A review of minibinder variants against a cyclophilin TM1367-like protein

The binder covered a surface of a bacterial cyclophilin TM1367-like domain-containing protein where strands present tryptophan and tyrosine rings, bordered by serines, arginines and small nonpolar loop residues. Every structure and binding effect described here was predicted by computation, and none was measured.

Target sequence: MEIKLIIENEEFSGRLYDNPTGRKIAEMLPLIIRMSRWGDEYYGSIGARFPLADDATDEMKVGELAYWPSGSAFCIFFGPTPVSHGNEPRMASEGNPFGMLKGDVSPLKKMGGSISVRVEKI

Starting binder, a helical protein of 93 residues: SEIEELLRLADQLEALVKKFRRAPVGEWEAVVDEVNERVNDMITLIAKSKQLRKHRLRLFDELAKIGEGKDYVELIQRAKDYVDFVREWARQQ

Modelled complex:
């Protein structure tokens, strides 16, 4: 499923994976999420409890969207976090990858400590 | 110890709760930003700590409730609840 994220005055195109978590997220769209910054990650609660996926992992890819079960959180990864082993994005504990942003995510690095993210189907 | 460091962060979080309760409405957003910074310090400590590893899920599950607050007042009350939780949990260790 094609989606866009609207953050301040920037737009980011992306897609949801065809997996159980991605399908649950799609059913909740549109979303407006207040997010906090943790390294090169933004995260915010969506108030929904999803089970840990069979392919859950803490290592993410640049531009990846993932669900953090402990925080019931929609997470956006765009570089290393405080728990990264190197330059890879890394979640605080295992979570469920569910989507990917397309193109250049570097504008996220210049944003502040809190943001409001609108997530819509295209 | 990392338990003592978590307790120091909890003390700092409680100080921010008190700061919020004295603050005029126009300052609330700035105080909440400081709360979020302390919460992030706690996330980092819990995620990295070998000493806290067996308790990580519980420590994170209770911490996450702060971010579920519907407005700043509820967020601050949930932050106070987490301070109380950490102190009671630490006493049992």

At the start, the binder's second helix ran past target Arg34, Arg37, Trp38 and Tyr43 toward Val83. Its third helix lay over target Ser70 and Gly71, and both helices reached target Trp68 and Ala92. All mutations below were in the binder, and each variant was made from, and compared with, the best design so far.

1. Asn40→Leu and Ala47→Leu changed the second helix. Asn40 had hydrogen-bonded to target Tyr43 and the Arg37 backbone while resting against Trp38, and binder Ala47 had touched target Ala92. The pair was predicted to be severely damaging and was dropped. No reliable placement of the binder emerged. Lost hydrogen bonds at 40 or crowding at 47 could have been responsible.

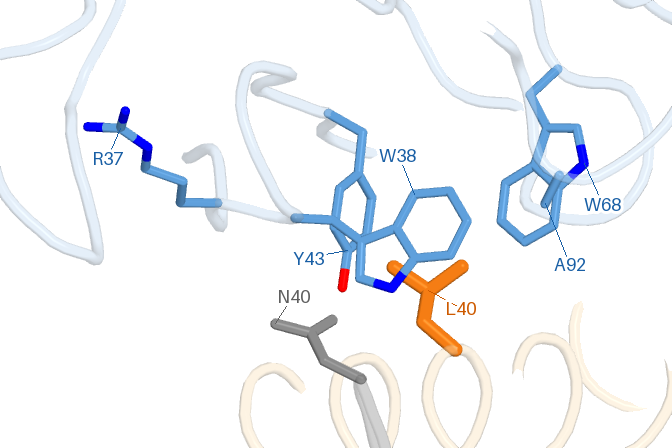
Asn40→Leu is shown near target Arg37, Trp38 and Tyr43, with the old side chain in gray, the new one in orange and target residues in blue. In every panel, a dashed line is a polar contact in that particular model; some don't hold up in repeat predictions, and the text doesn't count them.

2. Arg56→Lys and Phe60→Leu came together in the third helix. Arg56 had no lasting target contact, while Phe60 had lain against target Trp68, Ser70 and Ala92. Predicted to be strongly advantageous, this variant became the best design so far. Lys56 hydrogen-bonded to the backbone of target Ala92 and touched Ser93, and Leu60 kept only target Trp68. Binder Asp61 gained a hydrogen bond to target Ser70, and binder Ala64 shifted from target Gly71 to Trp68 and Ser70. The smaller leucine may have let the helix settle closer, though this variant alone could not apportion credit.

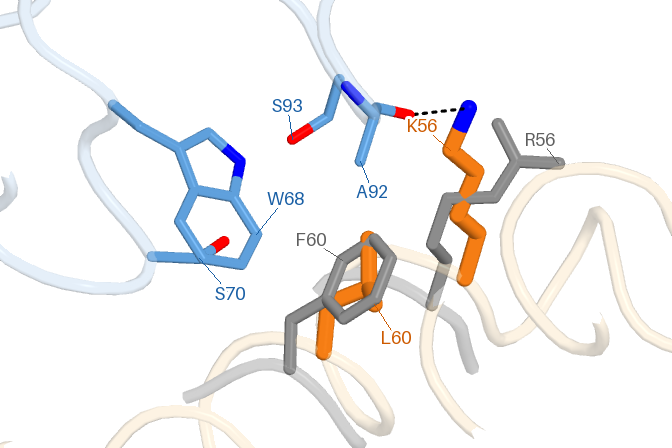
Phe60→Leu and Arg56→Lys appear with target Trp68, Ser70, Ala92 and Ser93.

3. Asn40→Glu replaced the amide that bonded to target Tyr43 and the Arg37 backbone. It was predicted to be damaging, so Asn40 stayed. Glu40 lay against target Trp38 and made a backbone hydrogen bond with it, but the original bonds vanished. So did the salt bridge from binder Glu29 to target Arg34 and a hydrogen bond from binder Glu68 to target Ser72. A longer, charged side chain that cannot donate hydrogen bonds probably fitted this site poorly.

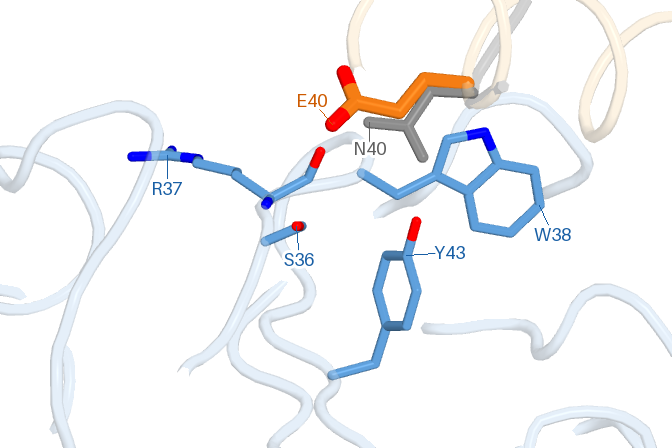
Asn40→Glu is drawn among target Ser36, Arg37, Trp38 and Tyr43.

4. Asn40→Tyr was paired with Thr44→Val. Asn40 had engaged target Arg37, Trp38 and Tyr43, and binder Thr44 had hydrogen-bonded to target Trp38 and touched Pro82. The prediction was of a heavily damaging change, and neither mutation was kept. The bound arrangement was too uncertain to read contacts from. Tyrosine may have been too bulky, and valine, though shaped like threonine, lacks its hydroxyl.

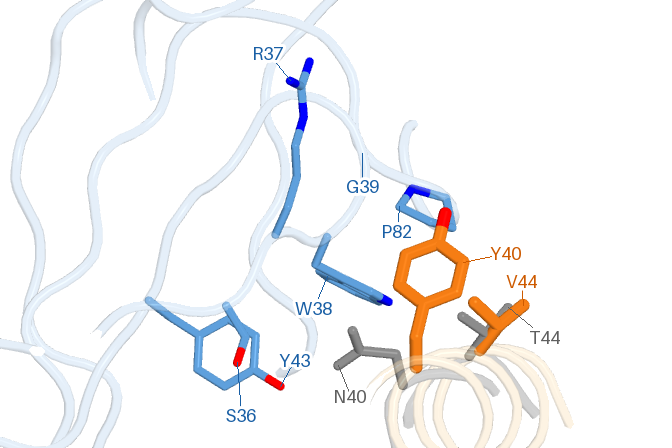
Asn40→Tyr and Thr44→Val are seen beside target Arg37, Trp38, Tyr43 and Pro82.

5. Glu2→Asp shortened a first-helix residue that had no regular contact with the target. The mutation was predicted to be advantageous and was carried forward. Asp2 found no partner either, so the contacts did not explain the gain. Aspartate often stabilizes the start of a helix, which is one possible reason.

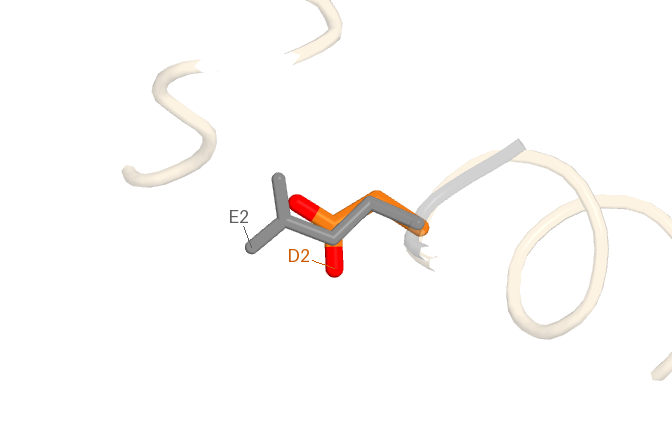
Glu2→Asp is shown with no target residue near enough to draw.

6. Leu60→Phe restored the original ring where leucine had rested on target Trp68. This was predicted to be strongly damaging, and Leu60 remained. Phe60 reached target Trp68, Ala92 and Ser93, but binder Lys56 lost target Ser93 and binder Ala64 lost target Trp68 and Ser70. The ring seemed to gain contacts at its neighbors' expense. Tested alone, the reversal supported a substantial role for leucine in variant 2.

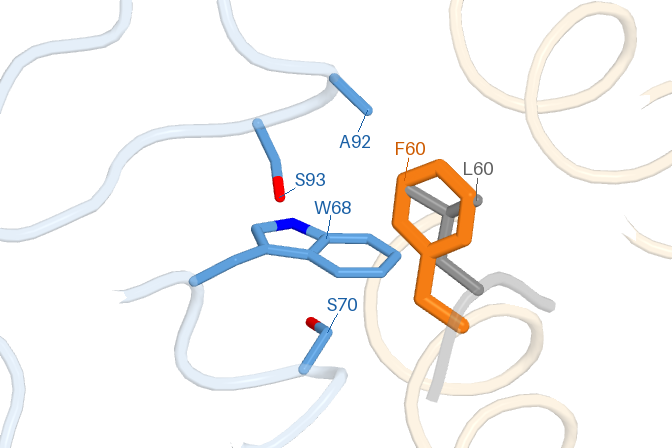
Leu60→Phe appears with target Trp68, Ser70, Ala92 and Ser93.

7. Ala64→Gly removed a third-helix methyl group that had sat against target Trp68 and Ser70. The variant was predicted to be advantageous and took over as the best design so far. Gly64 only grazed target Ser70 and Gly71. Glycine usually costs helix stability, so the gain suggested a tight approach where leaving room mattered more than the methyl's contacts.

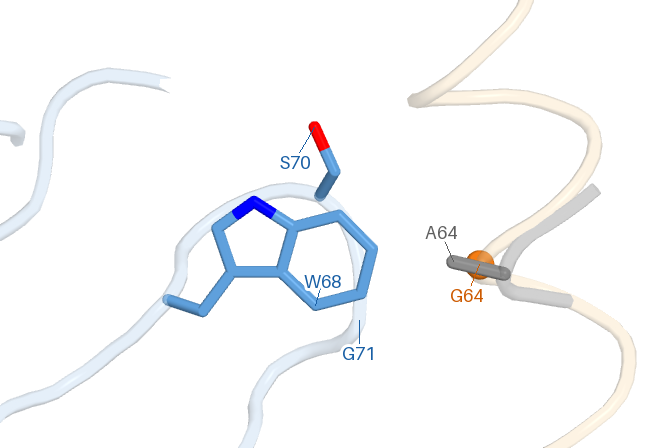
Ala64→Gly is drawn beside target Trp68, Ser70 and Gly71.

8. Glu29→His and Asn36→Thr altered the second helix, where Glu29 had formed a salt bridge with target Arg34 and binder Asn36 had brushed target Ser36. Together they were predicted to be tolerated, with no clear change, and were not adopted. His29 had no stable contact, and Thr36 stayed as marginal as its predecessor. The salt bridge therefore looked dispensable, although the mutations were not tested separately.

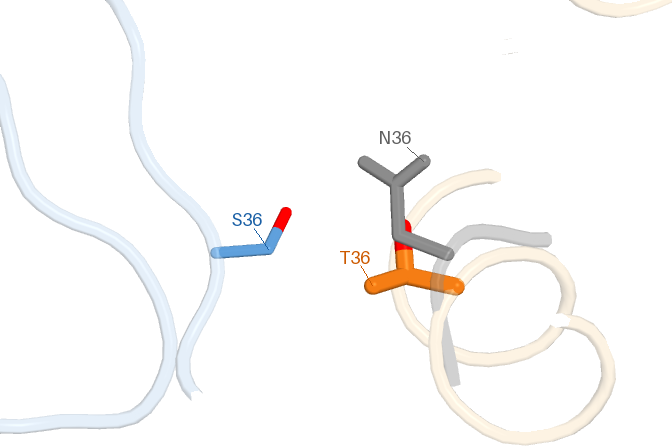
Asn36→Thr is shown next to target Ser36.

9. Gly64→Asn put a side chain where glycine had skimmed target Ser70 and Gly71. Its predicted effect was severely damaging, leaving Gly64 in place. Asn64 pressed against target Trp68, Ser70 and Gly71, while binder Glu68 lost its salt bridge to target Arg49 and its hydrogen bond to Ser72. The added bulk probably propped the helix away, consistent with the preference for glycine over alanine.

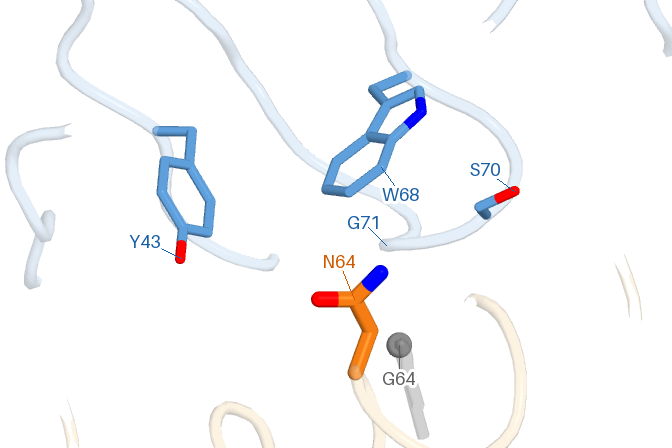
Gly64→Asn appears among target Tyr43, Trp68, Ser70 and Gly71.

10. Asp61→Leu exchanged the third-helix carboxylate that hydrogen-bonded to target Ser70 for a nonpolar group. The exchange was predicted to be highly damaging and was discarded. Leu61 made only glancing contact with that serine. The target's hydroxyl likely needed a hydrogen-bond acceptor here, which a leucine side chain cannot supply.

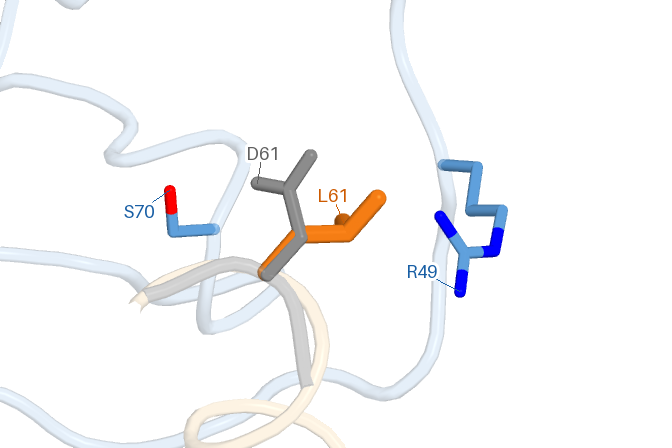
Asp61→Leu is seen with target Arg49 and Ser70.

11. Thr44→Leu accompanied Asp61→His. Thr44 had bonded to target Trp38 and touched Pro82, while binder Asp61 had bonded to target Ser70. The combination, predicted to be severely damaging, was set aside. Leu44 retained only target Pro82, His61 scarcely reached target Arg49 and Ser70, and binder Ile43 came away from target Trp68. Loss of hydrogen bonding at either position could have accounted for the result.

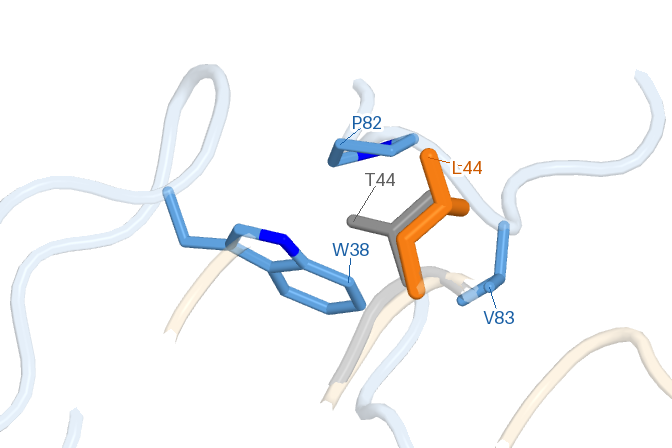
Thr44→Leu is drawn near target Trp38, Pro82 and Val83.

12. Arg58→Glu was combined with Leu60→Phe in the third helix. Arg58 had no persistent partner, and Leu60 had leaned on target Trp68. This variant was predicted to be damaging and was not retained. Glu58 stayed clear of the target, Phe60 met target Trp68, Ala92 and Ser93, and binder Thr44 lost target Pro82. Phenylalanine was the likelier cause, given variant 6. The milder penalty here might have reflected Glu58 or the room now left by Gly64.

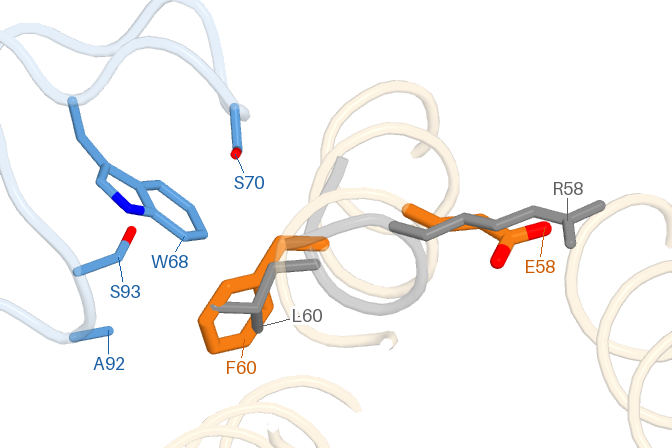
Leu60→Phe and Arg58→Glu are shown with target Trp68, Ser70, Ala92 and Ser93.

13. Asp33→Glu and Ile43→Lys both fell in the second helix. Asp33 had made a salt bridge with target Arg34 and a hydrogen bond with Ser114, and binder Ile43 had nestled against target Trp38 and Trp68. They were predicted to be strongly damaging and were rejected. Neither new residue held a target contact, and binder Lys48 and Lys56 lost target Val83 and Ser93, respectively. A charge in place of the nonpolar contact with the tryptophans was a plausible cause, but the longer acid at 33 may have contributed.

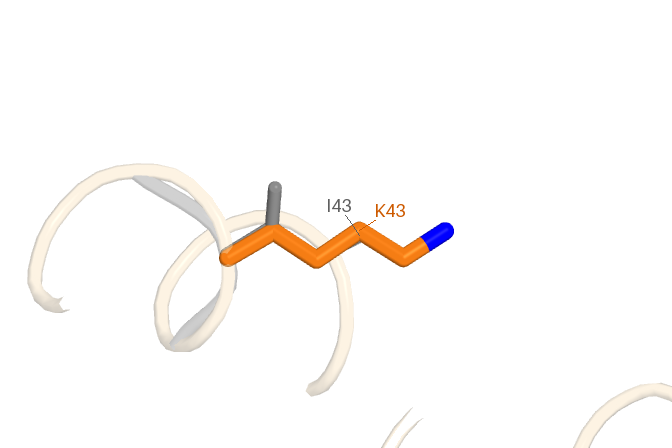
Ile43→Lys is shown with the old binder overlaid on the new pose and no target residue within drawing range.

14. Ile43→Leu moved the branch point of the side chain lying against target Trp38 and Trp68. It was predicted to be tolerated but brought no advantage, so isoleucine stayed. Leu43 kept the tryptophans and added target Tyr43 and Ala92. Nonpolar character at this size apparently mattered more than exact shape or wider contact.

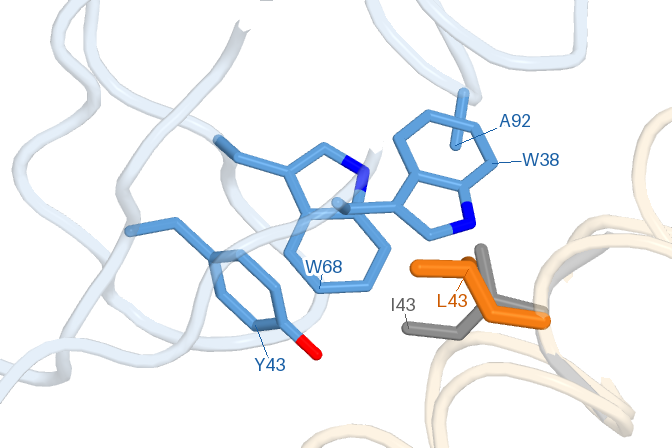
Ile43→Leu appears among target Trp38, Tyr43, Trp68 and Ala92.

15. Glu68→Thr removed a third-helix acid that had paired with target Arg49 and both touched and hydrogen-bonded to target Ser72. The predicted effect was neutral, and Glu68 was retained. Thr68 hydrogen-bonded to the backbone of target Arg34 and Ser45 and lay against target Tyr43 and Gly44. Binder Lys70 came against target Arg34, bringing like charges together. These different partners suggested a shifted pose in which gains offset losses.

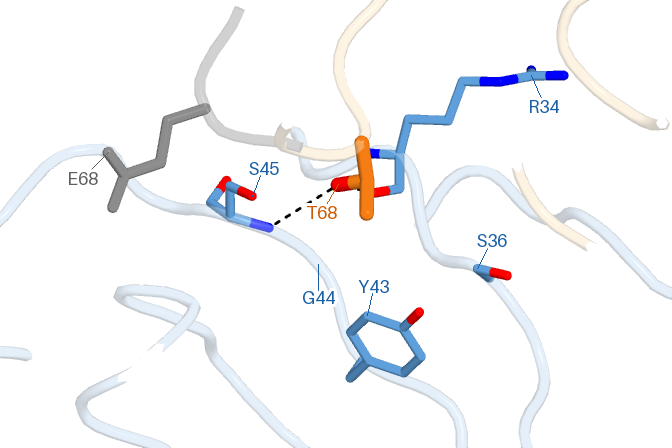
Glu68→Thr is drawn near target Arg34, Tyr43, Gly44 and Ser45, with the old binder superimposed on the new pose.

16. Lys65→Asp reversed the charge of a third-helix residue in faint contact with target Arg49 and Ser70. The reversal was predicted to be damaging and went no further. Asp65 did form a salt bridge with target Arg49, so the contacts did not account for the loss. Aspartate's low helix propensity, or repulsion from binder Asp61 and Glu68, may have outweighed the new pairing.

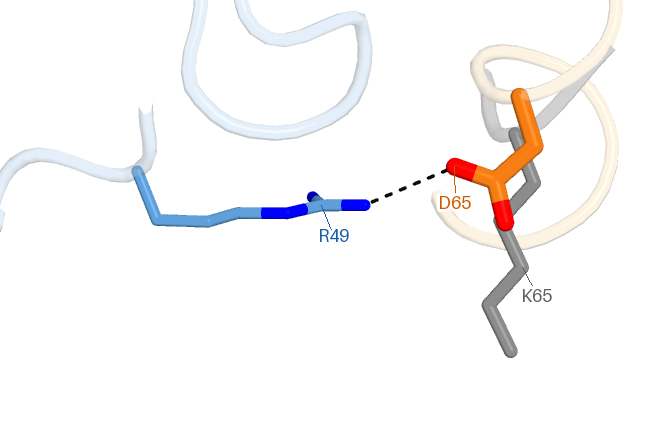
Lys65→Asp is seen beside target Arg49.

17. Lys65→Gln put an uncharged amide where lysine had brushed target Arg49 and Ser70. Glutamine was predicted to be tolerated, and the best design so far was unchanged. Gln65 made the same light contacts. Positive charge thus seemed unnecessary here, pointing to aspartate's own properties as the trouble in variant 16.

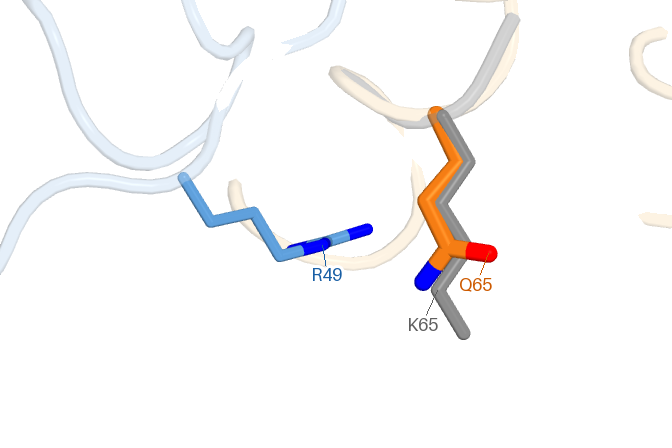
Lys65→Gln is shown with target Arg49 and Ser70.

18. Ala15→Glu added a charge to the first helix, at a position without sustained target contact. It was predicted to make no appreciable difference and was not carried forward. Glu15 also stayed off the target, presumably with its charge accommodated by solvent.

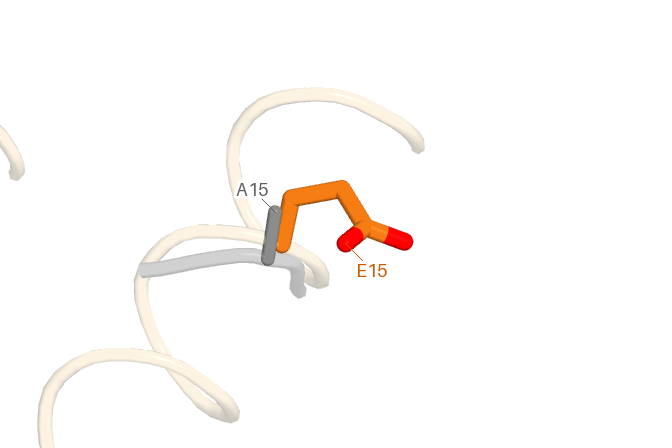
Ala15→Glu appears with no target residue close enough to include.

The best design overall was variant 7, which carried Glu2→Asp, Arg56→Lys, Phe60→Leu and Ala64→Gly. Together these were predicted to be strongly advantageous over the start, and the interface was modelled with confidence.

Final sequence: SDIEELLRLADQLEALVKKFRRAPVGEWEAVVDEVNERVNDMITLIAKSKQLRKHKLRLLDELGKIGEGKDYVELIQRAKDYVDFVREWARQQ

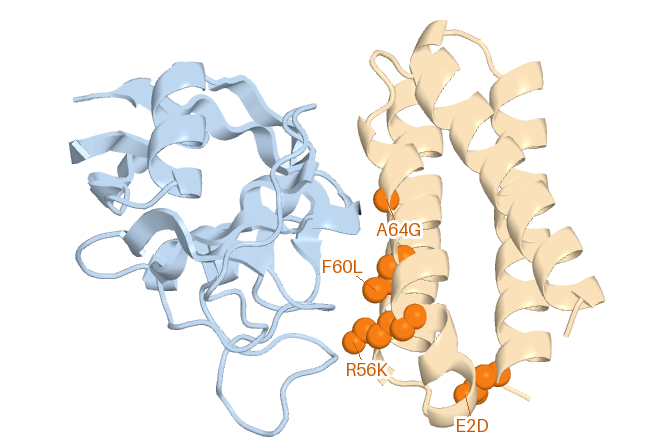
The whole final complex is shown with the target in pale blue, the binder in pale orange and the side chains that differ from the start as orange spheres.

The predictions favored medium-sized aliphatic side chains on the target's tryptophans: isoleucine or leucine at binder position 43 against target Trp38 and Trp68, and leucine at 60 against target Trp68. Glycine was preferred at binder position 64, where the helix passed target Ser70 and Gly71. Around this center they favored short polar groups, most clearly binder Asn40 for target Tyr43 and the Arg37 backbone, and binder Asp61 for target Ser70. Binder Asp33, Thr44, Ala47 and Lys56 also contributed contacts, to target Arg34, Trp38 and the Ala92 loop, but were changed only alongside other mutations. Binder positions 15, 29, 36 and 68 looked more permissive, and 65 accepted glutamine.

The predictions argued against phenylalanine at 60, added bulk at 64, aspartate at 65, giving up the hydrogen bonds at 40 or 61, and probably a charge at 43. On this surface, they generally favored side chains small enough to leave their neighbors' contacts intact over larger ones that touched more of the target.